Client: The target is a DUF1488 domain-containing protein from Roseateles: MRLFKSVDFRHECRVSASATGLAKACVDFSASGALLVWIATVNRSEQVFELEGSTYRADDESEREAVIRAVSMAIDTAIAAA

The starting nanobody, numbered sequentially along its chain, is: QVQLVESGGGLVQAGGSLRLSCAASGFTFSGVYMHWYRQAPGKEREWVAAINWGDDITHYADSVKGRFTISRDNAKNTVYLQMNSLKPEDTAVYYCNVVQLKPGLGDQNYWGQGTQVTVSS

Predicted structure:
């Protein structure tokens, strides 16, 4: 059984001049050393979607900082692909 | 299919500079985040820097801020890492990374083979 940790945050989306706004992310993640595996539920403009991925944190980065960084980039990527 | 090839590593004295390149092929380069990671001997891989598709948003690990600059040339499908004021602690294999989100498949991580950077004191 793996224990999940949580972080919630708001991300200002910057996909284009006309595609801005706040997204709220609710993220569950687990850590194995520097490797963080995460699942995010994202709410933006009355839409809800789920993203998942992984990242390696920097040595000088907290787990929270690394998750926020990785999920923020994934949100921007997902919006750009849509 | 997706290929990432790093180059530009080498041996340099502390305080010196190197510029790494990552040539990318097999995907649409614009519209993604490109990353640099590094892995020192006996350590886990760690994130170093990222740049978005517009070259207007960059991110850095605190240990490299002010010393490293990530950039990209979308016409050449190439990402760069300019490393200045190098320290022995920067010694590592440097990897280029891209994540593609594919519908129905989830995220797809692609890694290059790495390029060795060695900083002597």
């Amino acid at each position: 059984m793996r224990l999940f940790k949580s972080v919630d945050f708001r991300h200002e989306c910057r996909v284009s001049a006309s595609a801005t706004g706040l997204a709220k992310a609710c993220v569950d993640f687990s850590a194995s050393g520097a490797l963080l595996v995460w699942i995010a539920t994202v709410n933006r403009s009355e839409q809800v979607f789920e993203l998942e991925g992984s990242t390696y944190r920097a040595d000088d980065e907290s787990e929270r900082e690394a998750v926020i960084r990785a999920v923020s980039m994934a949100i921007d990527t997902a919006i750009a692909a849509a | 299919q997706v290929q990432l090839v790093e180059s530009g590593g080498g041996l340099v004295q502390a305080g010196g500079s190197l510029r790494l390149s990552c040539a990318a092929s097999g995907f649409t380069f614009s519209g993604v985040y490109m990353h640099w990671y590094r892995q020192a001997p006996g350590k886990e891989r760690e994130w170093v820097a990222a740049i978005n598709w517009g070259d207007d948003i960059t991110h850095y690990a605190d240990s490299v801020k002010g010393r490293f600059t990530i950039s990209r040339d979308n016409a050449k499908n190439t990402v760069y890492l300019q490393m200045n004021s190098l320290k022995p602690e920067d010694t590592a294999v440097y990897y280029c990374n891209v994540v593609q989100l594919k519908p129905g498949l989830g995220d797809q991580n692609y890694w290059g083979q790495g390029t060795q950077v060695t900083v002597s004191s």

Consultant: All structures and effects on binding here are computed predictions, with no assay behind them.

Client: Does His35Asp + Asp56Leu make this nanobody a better binder?

Consultant: No, it is predicted to be a worse one. Binder His35 grazes target Met73, while binder Asp56 has no stable partner. The variant cannot be placed reliably on the target. A carboxylate may sit poorly beside methionine, but either substitution could be responsible.

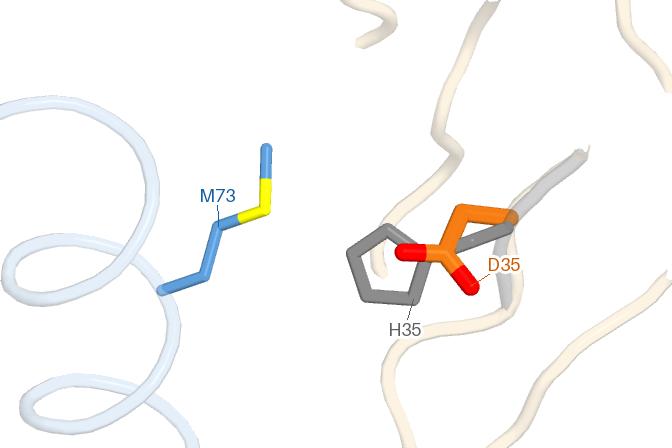
His35Asp is overlaid on the earlier pose near target Met73, with the old side chain gray, the new one orange and the target blue. The close-ups each come from a single predicted structure, whose polar contacts are dashed; only those that persist from model to model count as bonds in the text.

Client: My colleague thinks Tyr33Asp + Trp53Phe + Leu101Val + Asn109Val binds more poorly than the starting design. Is that true?

Consultant: Yes, the prediction agrees. Originally, Tyr33 rests on target Met73, Trp53 on target Thr77 and Ala80, and Leu101 on target Ala78, while Asn109 skims target Ser54. No dependable complex emerges afterward, perhaps because the side chains facing the target's helix shrink together.

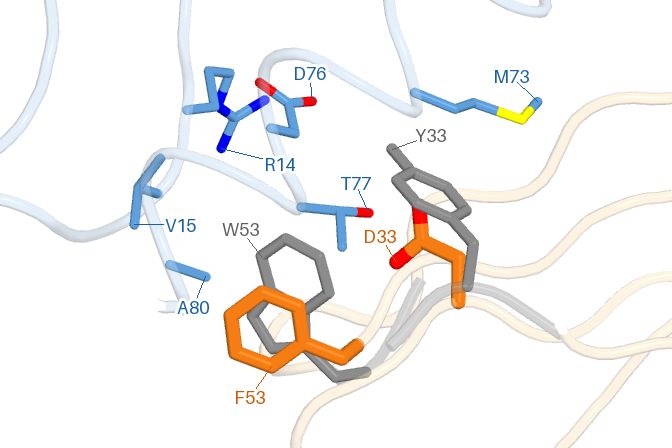
Tyr33Asp + Trp53Phe is overlaid on the earlier pose near target Met73, Thr77 and Ala80.

Client: Is Trp53Phe + Leu101Phe worse at binding than the start?

Consultant: Yes, it is modelled as worse, with no clear placement. The smaller ring at 53 may cover target Thr77 and Ala80 less well, or the bulkier residue at 101 may crowd target Ala78.

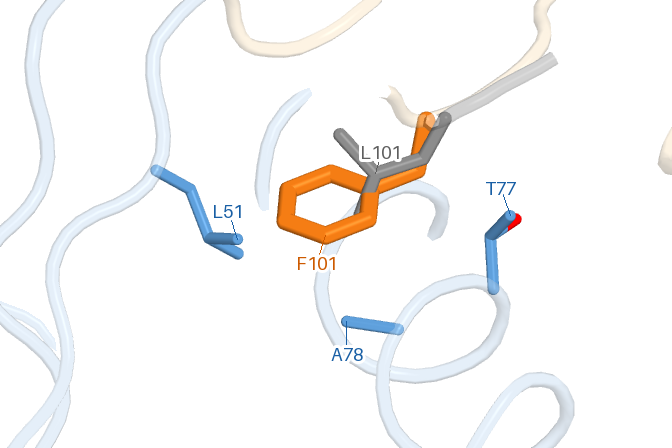
Leu101Phe is shown with target Leu51, Thr77 and Ala78.

Client: Does Tyr33Trp + Asn109Asp bind less well than the start?

Consultant: Yes, less well, by prediction. It enlarges the ring on target Met73 and puts a negative charge near target Ser54. Its position is too uncertain to tell which matters.

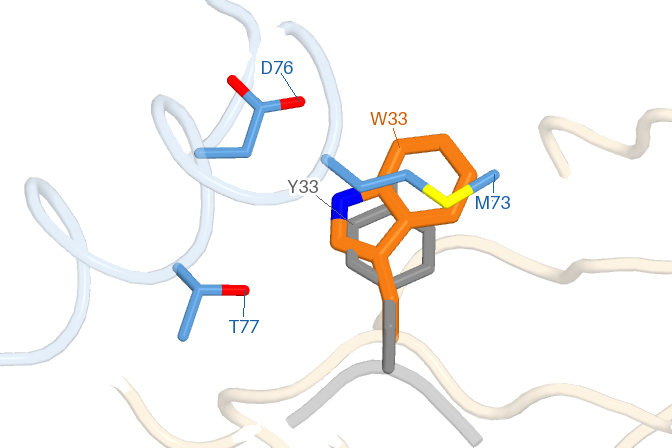
Tyr33Trp is shown with target Met73, Asp76 and Thr77.

Client: Does His59Asn + Leu101Met make a better binder?

Consultant: No, the computed binding is worse, so the starting design stays. The binder gives up a ring against target Met73 and a branched side chain against target Ala78. Packing may suffer, though there is no trustworthy structure to confirm it.

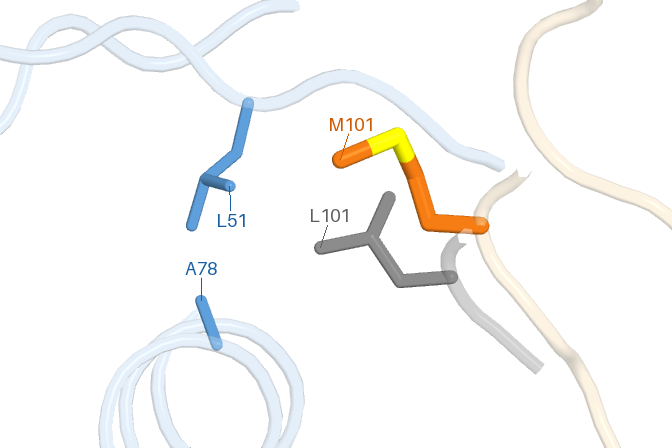
Leu101Met is overlaid on the earlier pose near target Leu51 and Ala78.

Client: My colleague expects Leu101Val + Gly106Arg to bind more poorly than the start. What is your opinion?

Consultant: It is predicted to bind far more strongly, and becomes the best design so far. The binder shifts, and where Leu101 meets only target Ala78, Val101 nestles among target Leu51, Ala74, Thr77 and Ala78. Arg106 lies against target Glu52, whereas glycine has no steady contact. Compact valine plausibly fits this largely nonpolar patch between strand and helix, and arginine complements the acid, but neither is tried alone.

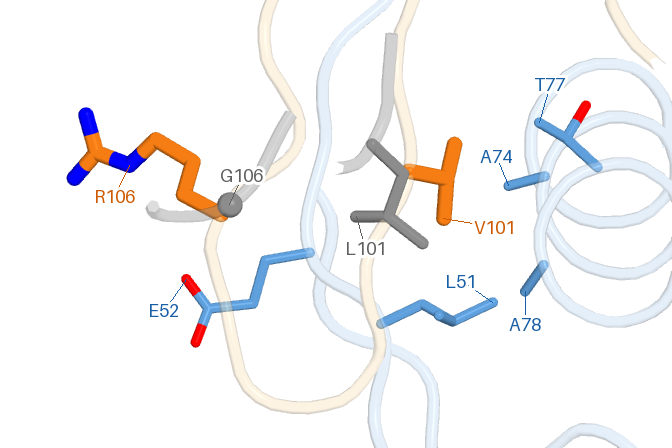
Leu101Val + Gly106Arg is shown with target Leu51, Glu52, Ala74, Thr77 and Ala78.

Client: Is Tyr33Arg + His59Gly + Val101Ser + Asn109Arg worse than that new best?

Consultant: Yes, far worse in the prediction, with no reliable arrangement. Tyr33 and His59 both lean on target Met73, and replacing them while making position 101 polar probably strips away hydrophobic packing. Any effect of arginine near target Ser54 cannot be separated out.

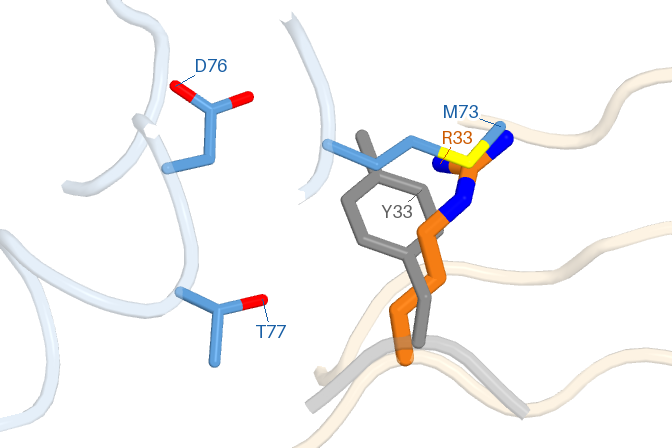
Tyr33Arg is overlaid on the earlier pose near target Met73, Asp76 and Thr77.

Client: Does Tyr33Phe + Gly104Ala bind less well than the best design so far?

Consultant: Yes, it is expected to bind far less well. The ring on target Met73 loses its hydroxyl, and Gly104, which makes a backbone hydrogen bond with target Glu50, gains a methyl group. That might restrict the loop, but the new contacts are unresolved.

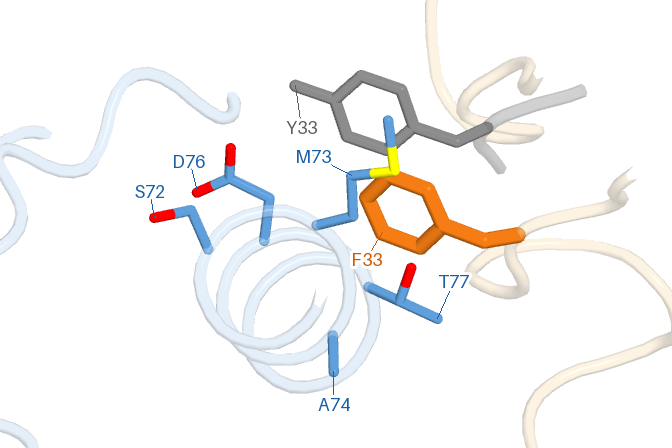
Tyr33Phe is shown with target Met73, Asp76 and Thr77.

Client: Does Tyr33Trp + His59Lys improve the binder?

Consultant: No, predicted binding is about the same, and the pair is not kept. Both new residues still rest on target Met73, lysine presumably through its hydrocarbon stem. The earlier setback with Tyr33Trp may therefore reflect Asn109Asp or the different parent design.

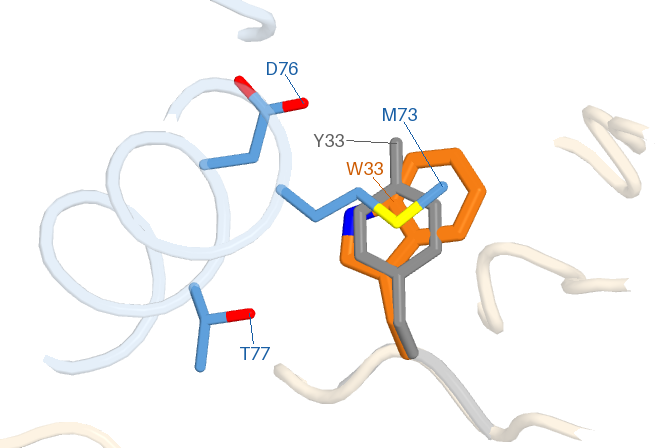
Tyr33Trp is shown beside target Met73, Asp76 and Thr77.

Client: Is my colleague right that Tyr33Arg + Arg106Trp binds more poorly than the best design so far?

Consultant: Yes, far more poorly, as modelled, with no convincing fit. A charge replaces the ring on target Met73, and a ring replaces the charge beside target Glu52. Either could be a chemical mismatch.

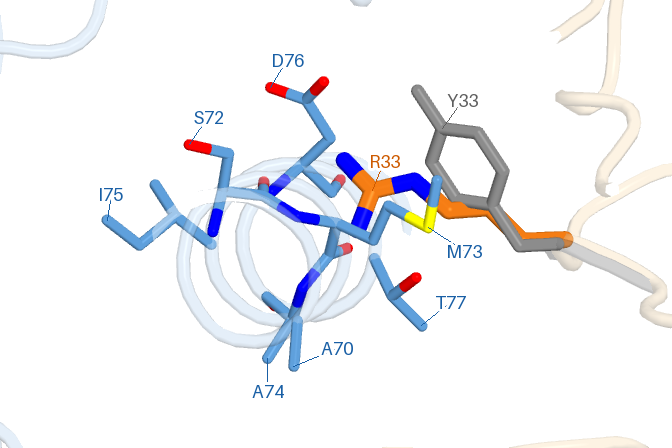
Tyr33Arg is overlaid on the earlier pose beside the target helix around Met73.

Client: Is Tyr33Phe + Asn109Lys worse at binding than the best design so far?

Consultant: Yes, it is computed to be far worse, and its placement is unclear. A second setback with Tyr33Phe casts suspicion on losing the hydroxyl, but lysine near target Ser54 could also be to blame.

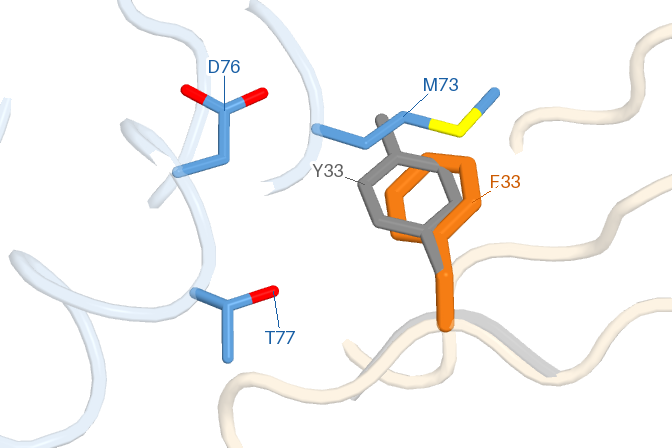
Tyr33Phe is overlaid on the earlier pose near target Met73, Asp76 and Thr77.

Client: Does Val32Thr + Asp55Thr bind less well than the best design so far?

Consultant: No, it is predicted to bind better, and both substitutions carry forward. Position 32 only brushes target Thr77, before and after. Binder position 55 goes from grazing target Arg14 to sitting against target Val15, which may suit threonine's methyl group. Binder Glu46 also gains contact with target Ala58, so the benefit may be shared.

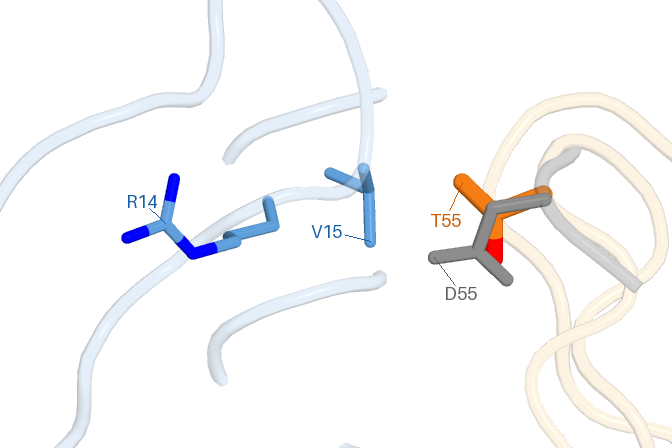
Asp55Thr is shown with target Arg14 and Val15.

Client: Does Leu105Arg + Arg106Lys make that design a better binder?

Consultant: No, it is essentially no different in the prediction, and is set aside. Position 105 still just skims target Glu52, and lysine takes over arginine's contact with it. Extra positive charge here brings no evident gain.

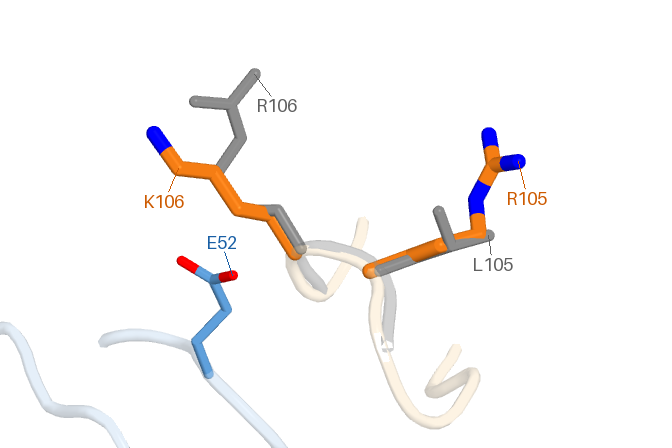
Leu105Arg + Arg106Lys is shown with target Glu52.

Client: My colleague suspects Tyr33His + Leu105Tyr binds more poorly than the best design so far. Do you agree?

Consultant: Yes, modelled binding is far poorer. In the current design, Tyr33 touches target Met73 and Asp76 and hydrogen-bonds to the latter. Histidine may not reach as far, or tyrosine at 105 may fit badly near target Glu52. Without a settled complex, both remain guesses.

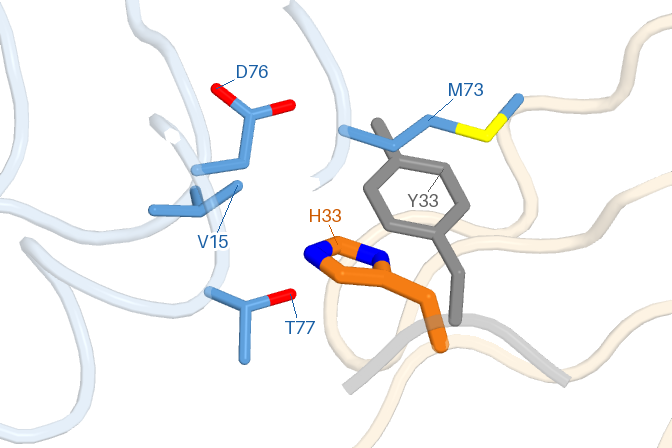
Tyr33His is overlaid on the earlier pose near target Val15, Met73, Asp76 and Thr77.

Client: Is Val99Ala + Gln100Val + Leu105Gly + Asp107Phe worse than the best design so far?

Consultant: No, it is predicted to be better, and all four are kept. Position 107 retains its backbone hydrogen bond with target Glu52, but where aspartate lies on target Gly53, phenylalanine reaches target Leu51, Ala74 and Thr77, plausibly burying nonpolar surface. Gly105 turns a glancing contact with target Glu52 into a backbone hydrogen bond. Positions 99 and 100 have no lasting contact either way.

Elsewhere, binder Asn109 gains hydrogen bonds to target Ser54, and binder Ile57 meets target Arg14. In exchange, the binder loses Tyr33's hydrogen bond to target Asp76, Thr55's contact with target Val15 and Val101's with target Ala74. No single substitution can take the credit.

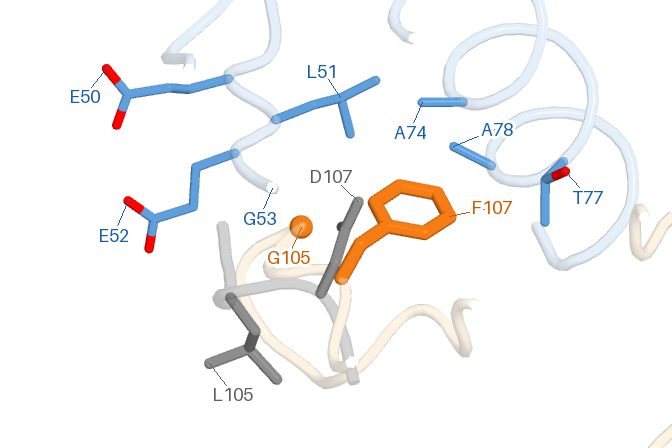
Leu105Gly + Asp107Phe is shown with target Leu51, Glu52, Gly53, Ala74 and Thr77.

Client: Does Tyr33Asp + His59Ile bind less well than that design?

Consultant: Yes, far less well, according to the prediction, and no credible complex results. Both original rings lie on target Met73. Aspartate seems a poor partner for methionine, though branched isoleucine may also fit badly.

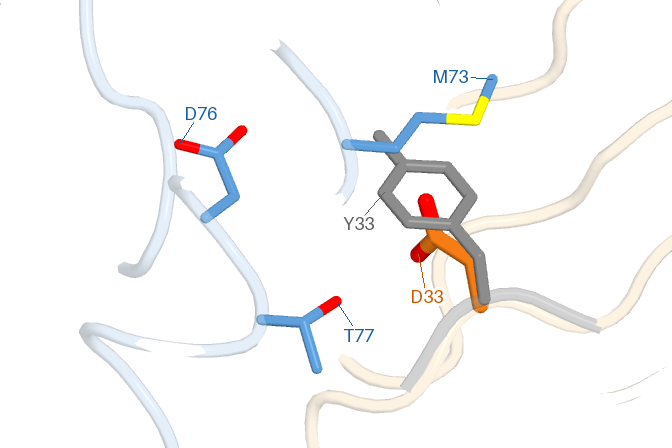
Tyr33Asp is overlaid on the earlier pose near target Met73, Asp76 and Thr77.

Client: Does Gly104Pro + Phe107Leu make a better binder?

Consultant: No, expected binding is comparable, so this step is not adopted. Position 104 by now only grazes target Glu50, as glycine or proline. Leu107 keeps the backbone bond to target Glu52 and the contacts with target Leu51 and Ala74, trading target Thr77 for Trp38. Binder Val101 picks up target Thr77 and Ala78, perhaps compensating, while binder Glu46 loses target Ala58.

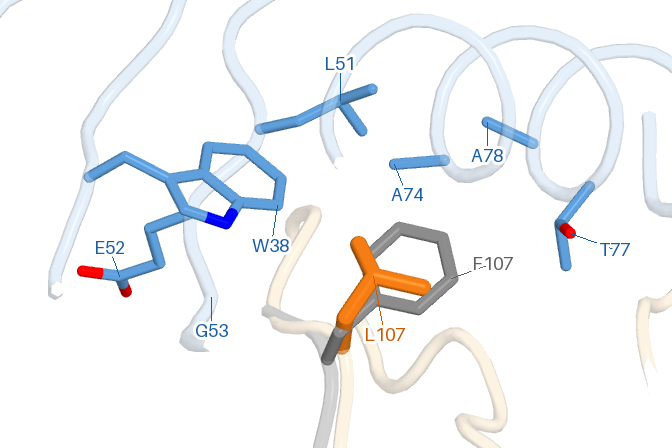
Phe107Leu is shown with target Trp38, Leu51, Glu52, Ala74 and Thr77.

Client: Which design is best overall?

Consultant: The one carrying Val32Thr + Asp55Thr + Val99Ala + Gln100Val + Leu101Val + Leu105Gly + Gly106Arg + Asp107Phe. It has a confidently modelled interface and is predicted to bind far better than the start: QVQLVESGGGLVQAGGSLRLSCAASGFTFSGTYMHWYRQAPGKEREWVAAINWGTDITHYADSVKGRFTISRDNAKNTVYLQMNSLKPEDTAVYYCNVAVVKPGGRFQNYWGQGTQVTVSS

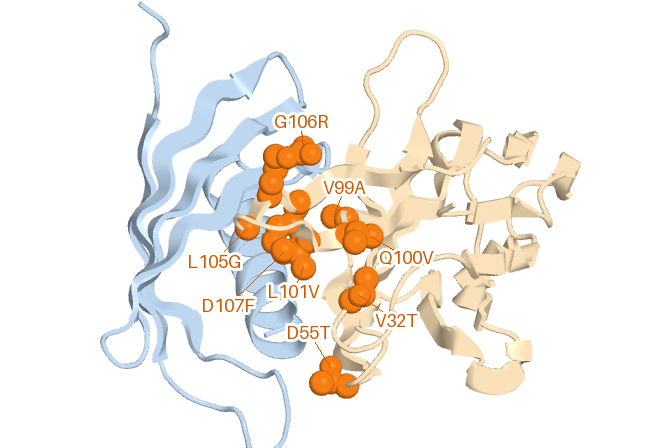
The final complex shows the target in pale blue and the binder in pale orange, with side chains that differ from the start as orange spheres.

Client: What does this target want from a binder?

Consultant: The predictions favor a CDR3 loop that hydrogen-bonds along the target's strand and fills the nonpolar patch around target Leu51 and Ala74. That means compact valine at binder position 101, glycine at 105, phenylalanine or leucine at 107, and asparagine at 109 facing target Ser54. Position 106 suits arginine, or perhaps lysine, beside target Glu52.

They also favor covering target Met73 with binder Tyr33, His35, Ala50 and His59, although tryptophan at 33 with lysine at 59 is tolerated. The framework contributes too: binder Tyr37, Arg45 and Trp111 meet target Tyr56, binder Trp47 meets target Glu61 and Arg69, and binder Lys43 forms a salt bridge with target Asp59. Those framework positions are never varied, so their preferences are unknown.

The predictions argue against aspartate, arginine, histidine or phenylalanine at binder position 33, serine at 101, and a charge at 109. Every step combines substitutions, so each of these single-position lessons remains an inference.